# Nanobody variants against a Bacillaceae glutaredoxin domain

The target is a glutaredoxin domain-containing protein from Bacillaceae, and the sequence used here may be a single domain of it.

Target sequence: MNILYMMDGCTRCHKAKKYLEAKGTPFTEINILEEPHTASTLMELIGEVYTPVFVTDKKILKGDEILEYEKEAT

Starting nanobody (VHH) sequence: EVQLVESGGRLVRTGGSLRLSCAASGFTFGIIAMGWFRQAPGKEREVVAAIFFFNDGTWHADSVKGRFTISRDNAKNTVYLQMNSLKPEDTAVYYCAAWYHDYDTGENKRYWGQGTQVTVSS

Predicted structure:
Amino acid sequence: MNILYMMDGCTRCHKAKKYLEAKGTPFTEINILEEPHTASTLMELIGEVYTPVFVTDKKILKGDEILEYEKEAT
Amino acid sequence: EVQLVESGGRLVRTGGSLRLSCAASGFTFGIIAMGWFRQAPGKEREVVAAIFFFNDGTWHADSVKGRFTISRDNAKNTVYLQMNSLKPEDTAVYYCAAWYHDYDTGENKRYWGQGTQVTVSS
Repeated sequence: MNILYMMDGCTRCHKAKKYLEAKGTPFTEINILEEPHTASTLMELIGEVYTPVFVTDKKILKGDEILEYEKEAT
Repeated sequence: EVQLVESGGRLVRTGGSLRLSCAASGFTFGIIAMGWFRQAPGKEREVVAAIFFFNDGTWHADSVKGRFTISRDNAKNTVYLQMNSLKPEDTAVYYCAAWYHDYDTGENKRYWGQGTQVTVSS
């Protein structure tokens, strides 16, 4: 399960989303402004309220780190 | 009902500073976050900064980080955007927004102010 934590109107979030879509990486979006508990989740995961954050089974990627994400190779 | 009133937008020179204010009225419970958006001519509206009421955690866009600071007055339900080192590209209408959870309906609602013009001249 891959999750992209984002906010509406967030330019860097849009950039990360377009990158993941162009790579064909599946994910679910969560808008932290519309899901009140998720601000607390981000505090637990990364110690701050920040978007975008991309969470996979193996990694937690923040901001421009997402633009370096590669689907797992064989 | 929540009403948002922005103030403080004006003409200012490059390198100048300005503080925007947004006062929320009708707030009794359920505000999740407040923030500032801006829209320049020919561009989409973008979030500039937000503050989350749960922990006063702040979020800033990369284009303004280090120059703009969102804060709030805990006693007044008022948020501020301190804008320093202003550039012509900061010229936009700045909108205050609030995200509200309505416990009666279970809906999340968003409220917008009417906007305040900031113009940065060279």

Numbering is sequential along each chain and follows no antibody scheme. The site spans three stretches of the target: Met7 to Arg12, where a loop enters a helix; Asn31 to Met43, including loop residues Ile32, Leu33 and Glu34 and helical Pro36, Ala39 and Ser40; and the loop from Val49 to Thr51. The nanobody meets it with all three CDR loops and part of its framework. All structures here are computed, so every effect on binding is a prediction and not a measurement.

Each mutant is built on and compared with the template, the best design so far. Swaps always name nanobody residues.

1. Arg110→Leu replaces a CDR3 residue that forms a salt bridge with target Asp8. The mutant scores below the starting design. Its pose is too uncertain to read, but leucine cannot pair with a carboxylate, so the missing charge is a plausible cause.

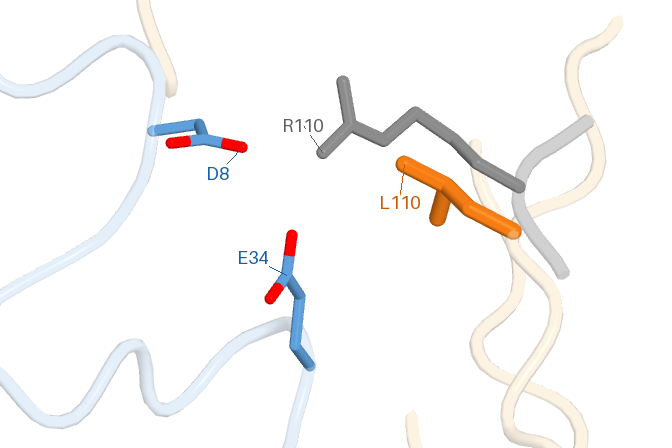
Arg110→Leu near target Asp8 and Glu34, with the old side chain in gray, the new one in orange and target residues in blue. Throughout, dashed lines are the polar contacts of just the one model drawn; the discussion ignores those that don't recur across predictions.

2. Trp59→Phe shrinks a CDR2 ring that lies against target Met7, Cys10, Arg12 and Tyr50 and hydrogen-bonds to Thr51. Predicted binding is weaker. No reliable arrangement of the complex emerges to explain why, though an aromatic ring alone appears insufficient here.

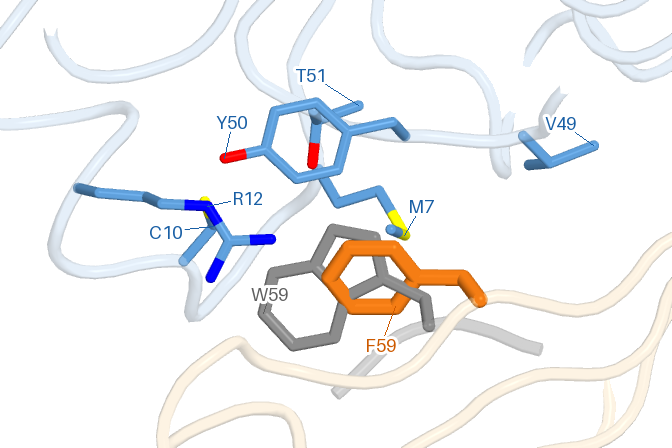
Trp59→Phe among target Met7, Cys10, Arg12, Tyr50 and Thr51.

3. Phe52→Met alters a CDR2 residue nestled among target Ile32, Leu33, Ala39 and Val49. The swap is expected to reduce affinity greatly. The mutant cannot be placed with confidence. Since methionine is also nonpolar, this patch may need the breadth and rigidity of the ring.

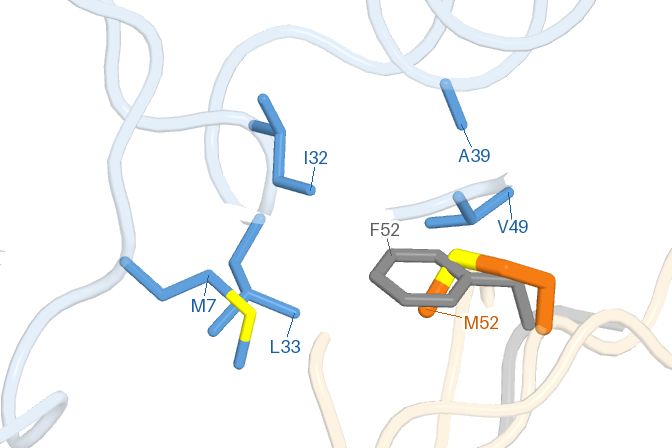
Phe52→Met, laid onto the template's pose, with target Ile32, Leu33, Ala39 and Val49.

4. Ile32→Leu + Ala33→Ile changes neighbors in CDR1, where the isoleucine rests on target Pro36 and the alanine only grazes target Leu33. The mutant scores above the starting design and becomes the template. The new leucine keeps the proline contact, while nanobody Ile33 packs against both target Leu33 and Pro36. Filling space left by alanine probably buries more nonpolar surface, although this pair does not separate the two swaps.

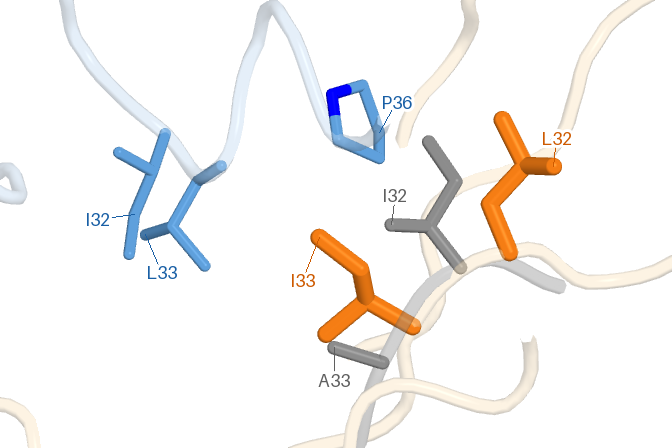
Ile32→Leu + Ala33→Ile beside target Ile32, Leu33 and Pro36.

5. Trp59→Tyr + Trp99→Lys replaces the CDR2 tryptophan by target Met7 and Tyr50, along with a CDR3 tryptophan that covers target Leu33 and hydrogen-bonds to Glu34. Predicted binding is much weaker. The model gives no dependable pose. A charge beside the target's leucine could be costly, as could the altered ring at 59, but their shares are unknown.

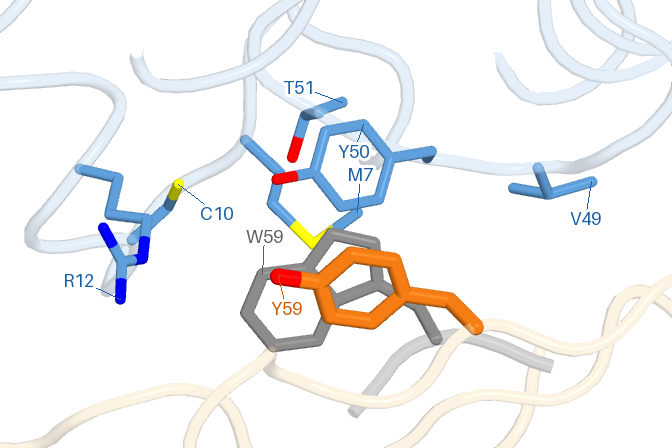
Trp59→Tyr with target Met7, Cys10, Arg12, Tyr50 and Thr51.

6. Ile33→Tyr enlarges the CDR1 residue that sits on target Leu33 and Pro36. This mutant scores far below the template. Tyrosine keeps both contacts and hydrogen-bonds to the backbone of target Leu33, and nanobody Phe52 and Trp99 gain packing. However, nanobody Trp59 and His60 lose their contacts with target Arg12. The bulky ring may shift the binder, trading fit at one edge for contact at another.

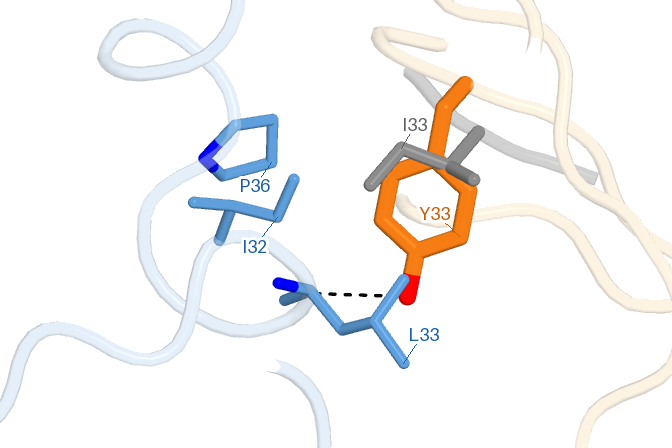
Ile33→Tyr next to target Ile32, Leu33 and Pro36.

7. Phe54→Pro + Asn108→Asp exchanges a CDR2 ring resting on target Ser40 and a CDR3 amide that brushes target Glu34 and Pro36. The pair is expected to reduce affinity sharply. Proline makes no lasting contact, and aspartate stays at the fringe of target Glu34. Lost packing, a constrained CDR2 backbone and repulsion between acids are all possible causes.

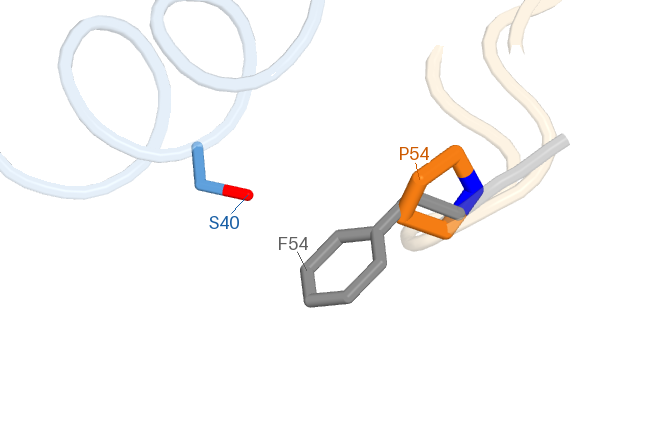
Phe54→Pro beside target Ser40.

8. Asn55→Glu + Trp59→Leu acts within CDR2, where the asparagine skims target Met43 and Val49 and the tryptophan spans the target's Met7 and Tyr50 loops. Predicted binding weakens. Glutamate lies along target Ala39, Ser40 and Met43 and hydrogen-bonds to the serine, which nanobody Phe54 no longer packs against. Leucine retains only target Met7 and Tyr50. The losses may outweigh the gains, but neither swap can be blamed alone.

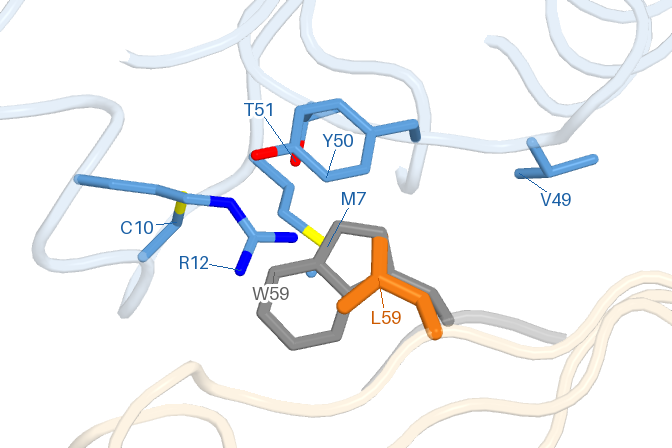
Trp59→Leu among target Met7, Cys10, Arg12, Tyr50 and Thr51.

9. Leu32→Ser + Asn55→Asp changes the CDR1 leucine on target Pro36 and the CDR2 asparagine near target Met43 and Val49. The mutant scores below the template. Serine still meets the proline, while aspartate only brushes target Ala39, Ser40, Met43 and Val49. Both swaps increase polarity beside largely nonpolar surface, which probably makes shedding water more costly.

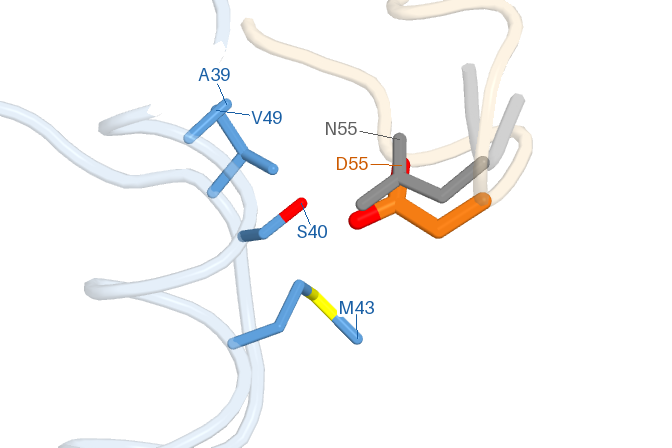
Asn55→Asp near target Ala39, Ser40, Met43 and Val49.

10. Leu32→Ile + Gly57→Tyr reshapes the contact with target Pro36 and adds a ring at a CDR2 glycine that has no stable partner. Predicted binding is weaker. Tyrosine reaches target Ser40, Met43 and Val49, and isoleucine loosens on target Pro36, which nanobody Phe52 now meets. Nanobody Phe54 loses target Ser40, and nanobody Trp59 loses target Arg12. The added ring may be accommodated at its neighbors' expense.

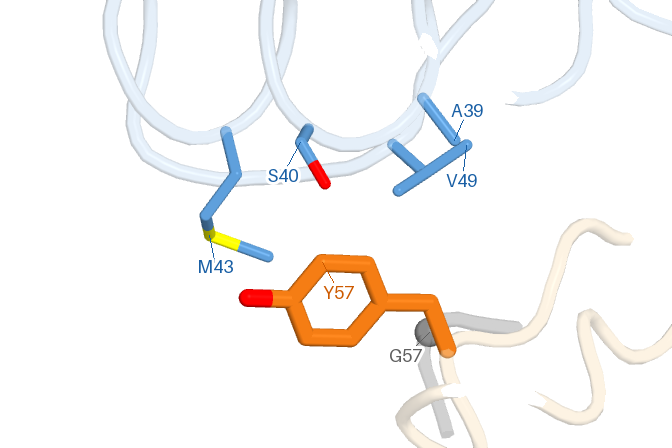
Gly57→Tyr with target Ala39, Ser40, Met43 and Val49.

11. Phe52→Lys replaces the CDR2 ring that, in this template, contacts target Ile32, Ala39 and Val49. The mutant scores far below the template. Its placement is unresolved, but burying a charge among these hydrocarbon side chains would probably be expensive. Like methionine, lysine also lacks the flat ring.

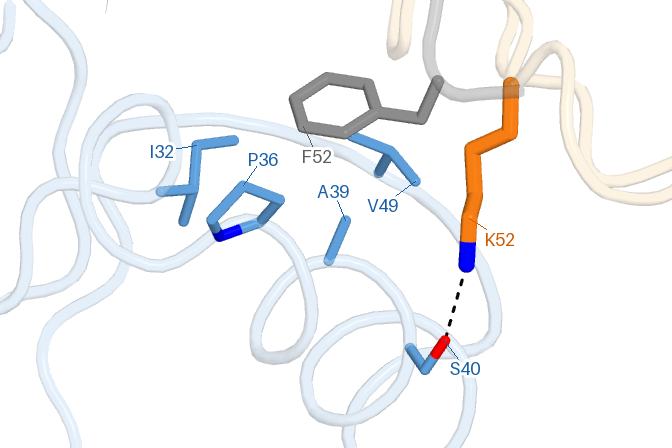
Phe52→Lys among target Ile32, Pro36, Ala39, Ser40 and Val49.

12. Asn55→Leu substitutes a similarly sized hydrocarbon for the CDR2 amide at the edge of target Met43 and Val49. The swap is expected to enhance affinity and joins the two CDR1 swaps in the template. Leucine settles against target Ala39 and Ser40, while nanobody Phe54 moves from target Ser40 to Pro36. This helix face seems to suit a nonpolar side chain, which gives up water more readily than an amide or acid.

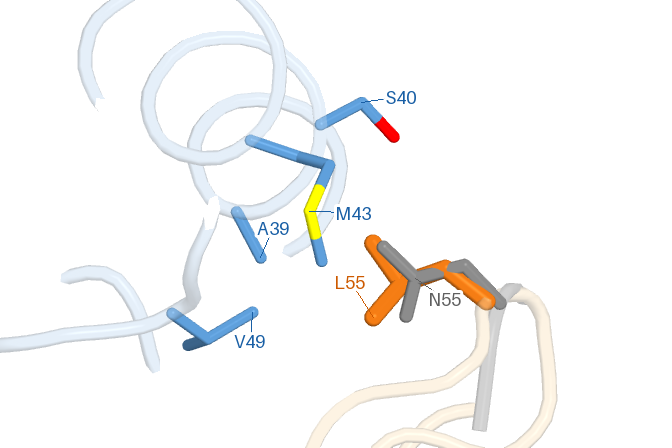
Asn55→Leu near target Ala39, Ser40, Met43 and Val49.

13. Gly57→Ala adds a methyl group where CDR2 now lightly touches target Val49. Predicted binding is essentially unchanged, and the template keeps glycine. Alanine remains just as peripheral, suggesting that the methyl fits but buries little. Framework Asp62 loses its packing against target Arg12 without evident cost.

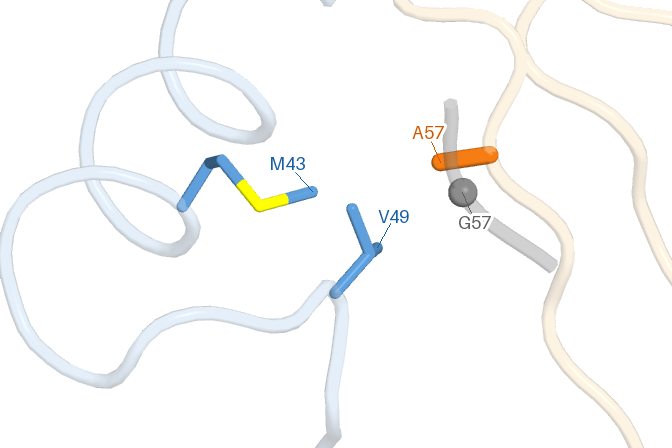
Gly57→Ala beside target Met43 and Val49.

14. Trp59→Asn puts a small amide in place of the ring that contacts target Met7, Cys10, Arg12, Tyr50 and Thr51. The mutant scores below the template. Asparagine keeps target Met7 and hydrogen-bonds to Arg12 and the Val49 backbone, while framework Val47 loses its contact with that methionine. The new polar bonds apparently do not repay the lost nonpolar packing.

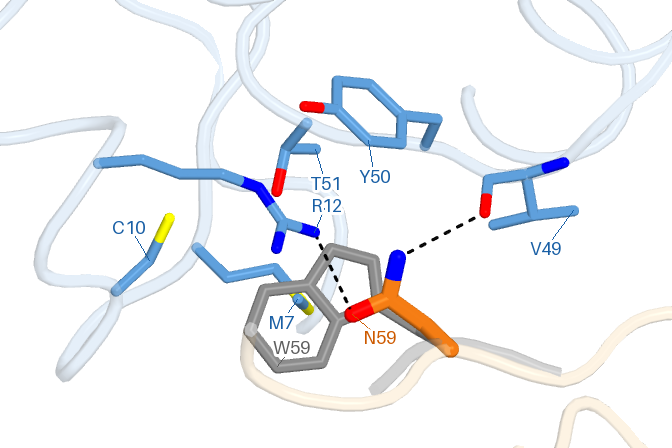
Trp59→Asn with target Met7, Arg12, Val49, Tyr50 and Thr51.

15. Trp59→Ile exchanges the same ring, with its hydrogen bond to target Thr51, for a branched hydrocarbon. This mutant scores about level with the template, which retains tryptophan. Isoleucine packs against target Met7 and Val49, and framework Asp62 ceases to pack against target Arg12. Neither the ring nor its hydrogen bond therefore seems indispensable. Shape may matter, but the contacts do not establish why isoleucine is tolerated when phenylalanine, on an earlier template, is not.

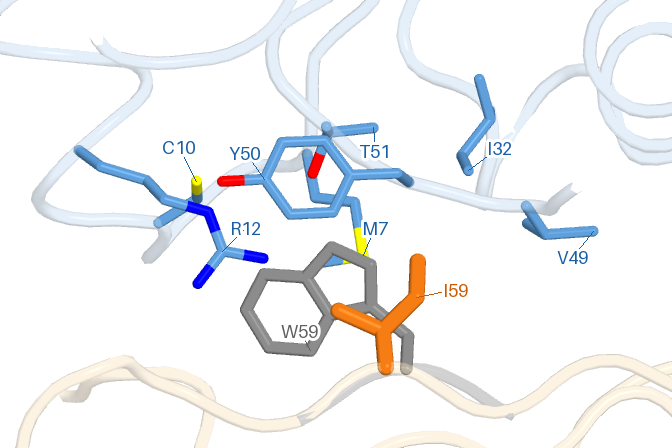
Trp59→Ile among target Met7, Arg12, Ile32, Val49 and Tyr50.

16. Leu32→Ile + Arg110→Leu alters the CDR1 residue on target Pro36 and the CDR3 arginine, here salt-bridged to target Glu34. The combination is expected to reduce affinity. Isoleucine holds the proline, but the new leucine finds no steady partner, and nanobody Trp99 loses its hydrogen bond to target Glu34. As in the first mutant, removing the positive charge is the likely cause.

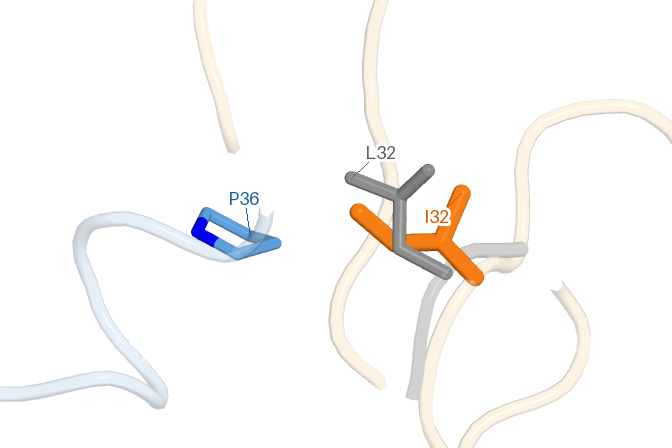
Leu32→Ile, one swap of the pair, beside target Pro36.

17. Leu32→Ile alone moves the branch point of the side chain lying on target Pro36. Predicted binding stays about the same, and leucine remains in the template. The proline contact persists, so either isomer appears to serve. This assigns the preceding loss to Arg110→Leu and suggests that Ala33→Ile supplies the gain in the fourth mutant.

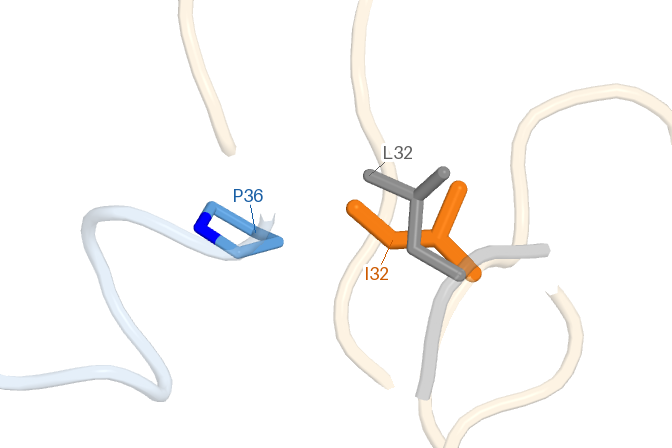
Leu32→Ile beside target Pro36.

18. Asn108→His changes a CDR3 residue in marginal contact with target Pro36. The swap is expected to leave affinity much as it is and is not carried forward. Histidine only skims target Glu34 and Pro36, probably too loosely to matter.

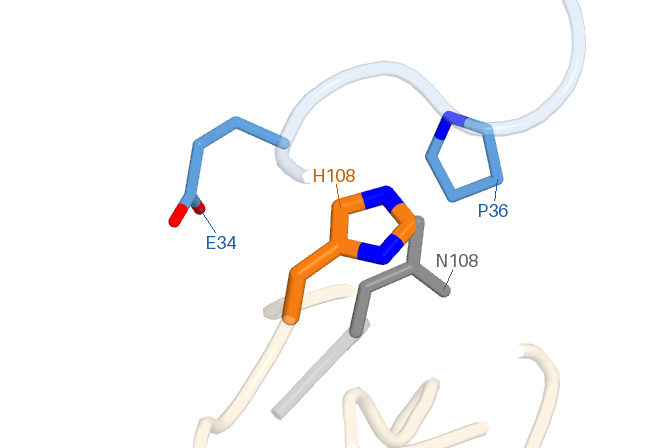
Asn108→His near target Glu34 and Pro36.

19. Trp99→Met replaces the CDR3 ring that lies on target Leu33 and hydrogen-bonds to Glu34. Predicted binding is stronger, making this mutant the template. Methionine keeps the leucine contact without the hydrogen bond, while nanobody Arg110 gains a salt bridge to target Asp8 and packing against Leu33. A slimmer, flexible side chain may preserve nonpolar cover while giving the arginine room to approach.

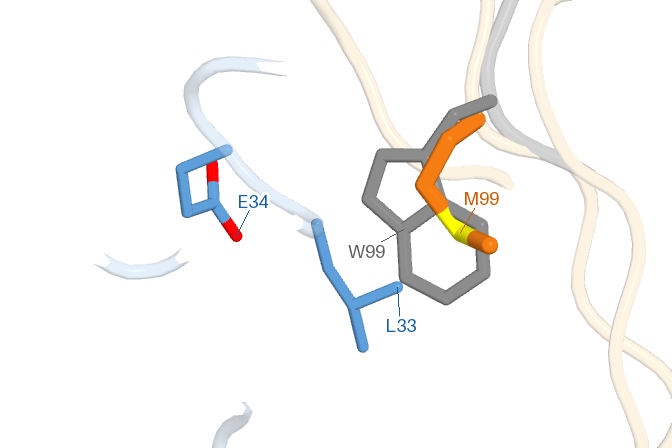
Trp99→Met next to target Leu33 and Glu34.

The best design overall carries Ile32→Leu + Ala33→Ile + Asn55→Leu + Trp99→Met. It scores far above the starting design, and its interface is modeled with confidence.

Final nanobody sequence: EVQLVESGGRLVRTGGSLRLSCAASGFTFGILIMGWFRQAPGKEREVVAAIFFFLDGTWHADSVKGRFTISRDNAKNTVYLQMNSLKPEDTAVYYCAAMYHDYDTGENKRYWGQGTQVTVSS

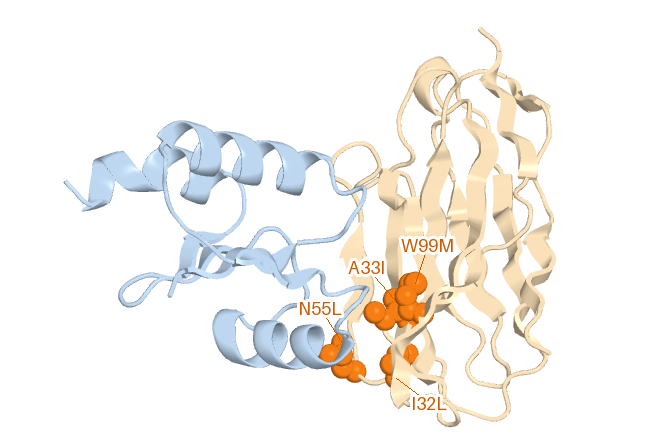
The final complex, with the target in pale blue, the nanobody in pale orange and side chains that differ from the start as orange spheres.

Against this target, the predictions favor a nonpolar center with charged partners at its edges. Nanobody Phe52 supplies the central ring, against target Met7, Ile32, Ala39 and Val49. Around it, medium-sized hydrophobic side chains are preferred: isoleucine at 33 and methionine at 99 over target Leu33, leucine or isoleucine at 32 on target Pro36, and leucine at 55, beside nanobody Phe54, along the target helix. Position 59 takes tryptophan or isoleucine against target Met7.

At the edges, the predictions favor arginine at 110, paired with target Asp8 and Glu34. The framework also contributes in the final model, although no swap tests it. Nanobody Val47 lies along target Met7, Gly9 and Cys10, nanobody Glu46 hydrogen-bonds to target Thr11, and nanobody His60 and Asp62 hold target Arg12.

The predictions disfavor methionine or lysine at nanobody position 52, tyrosine at 33, phenylalanine or asparagine at 59, and leucine at 110. Proline at 54, acids at 55 or 108, tyrosine at 57 and lysine at 99 are suspect, though each appears only alongside another swap. Extra contacts alone do not ensure stronger predicted binding: the favored side chains fit their own patch while leaving the rest of the interface well seated.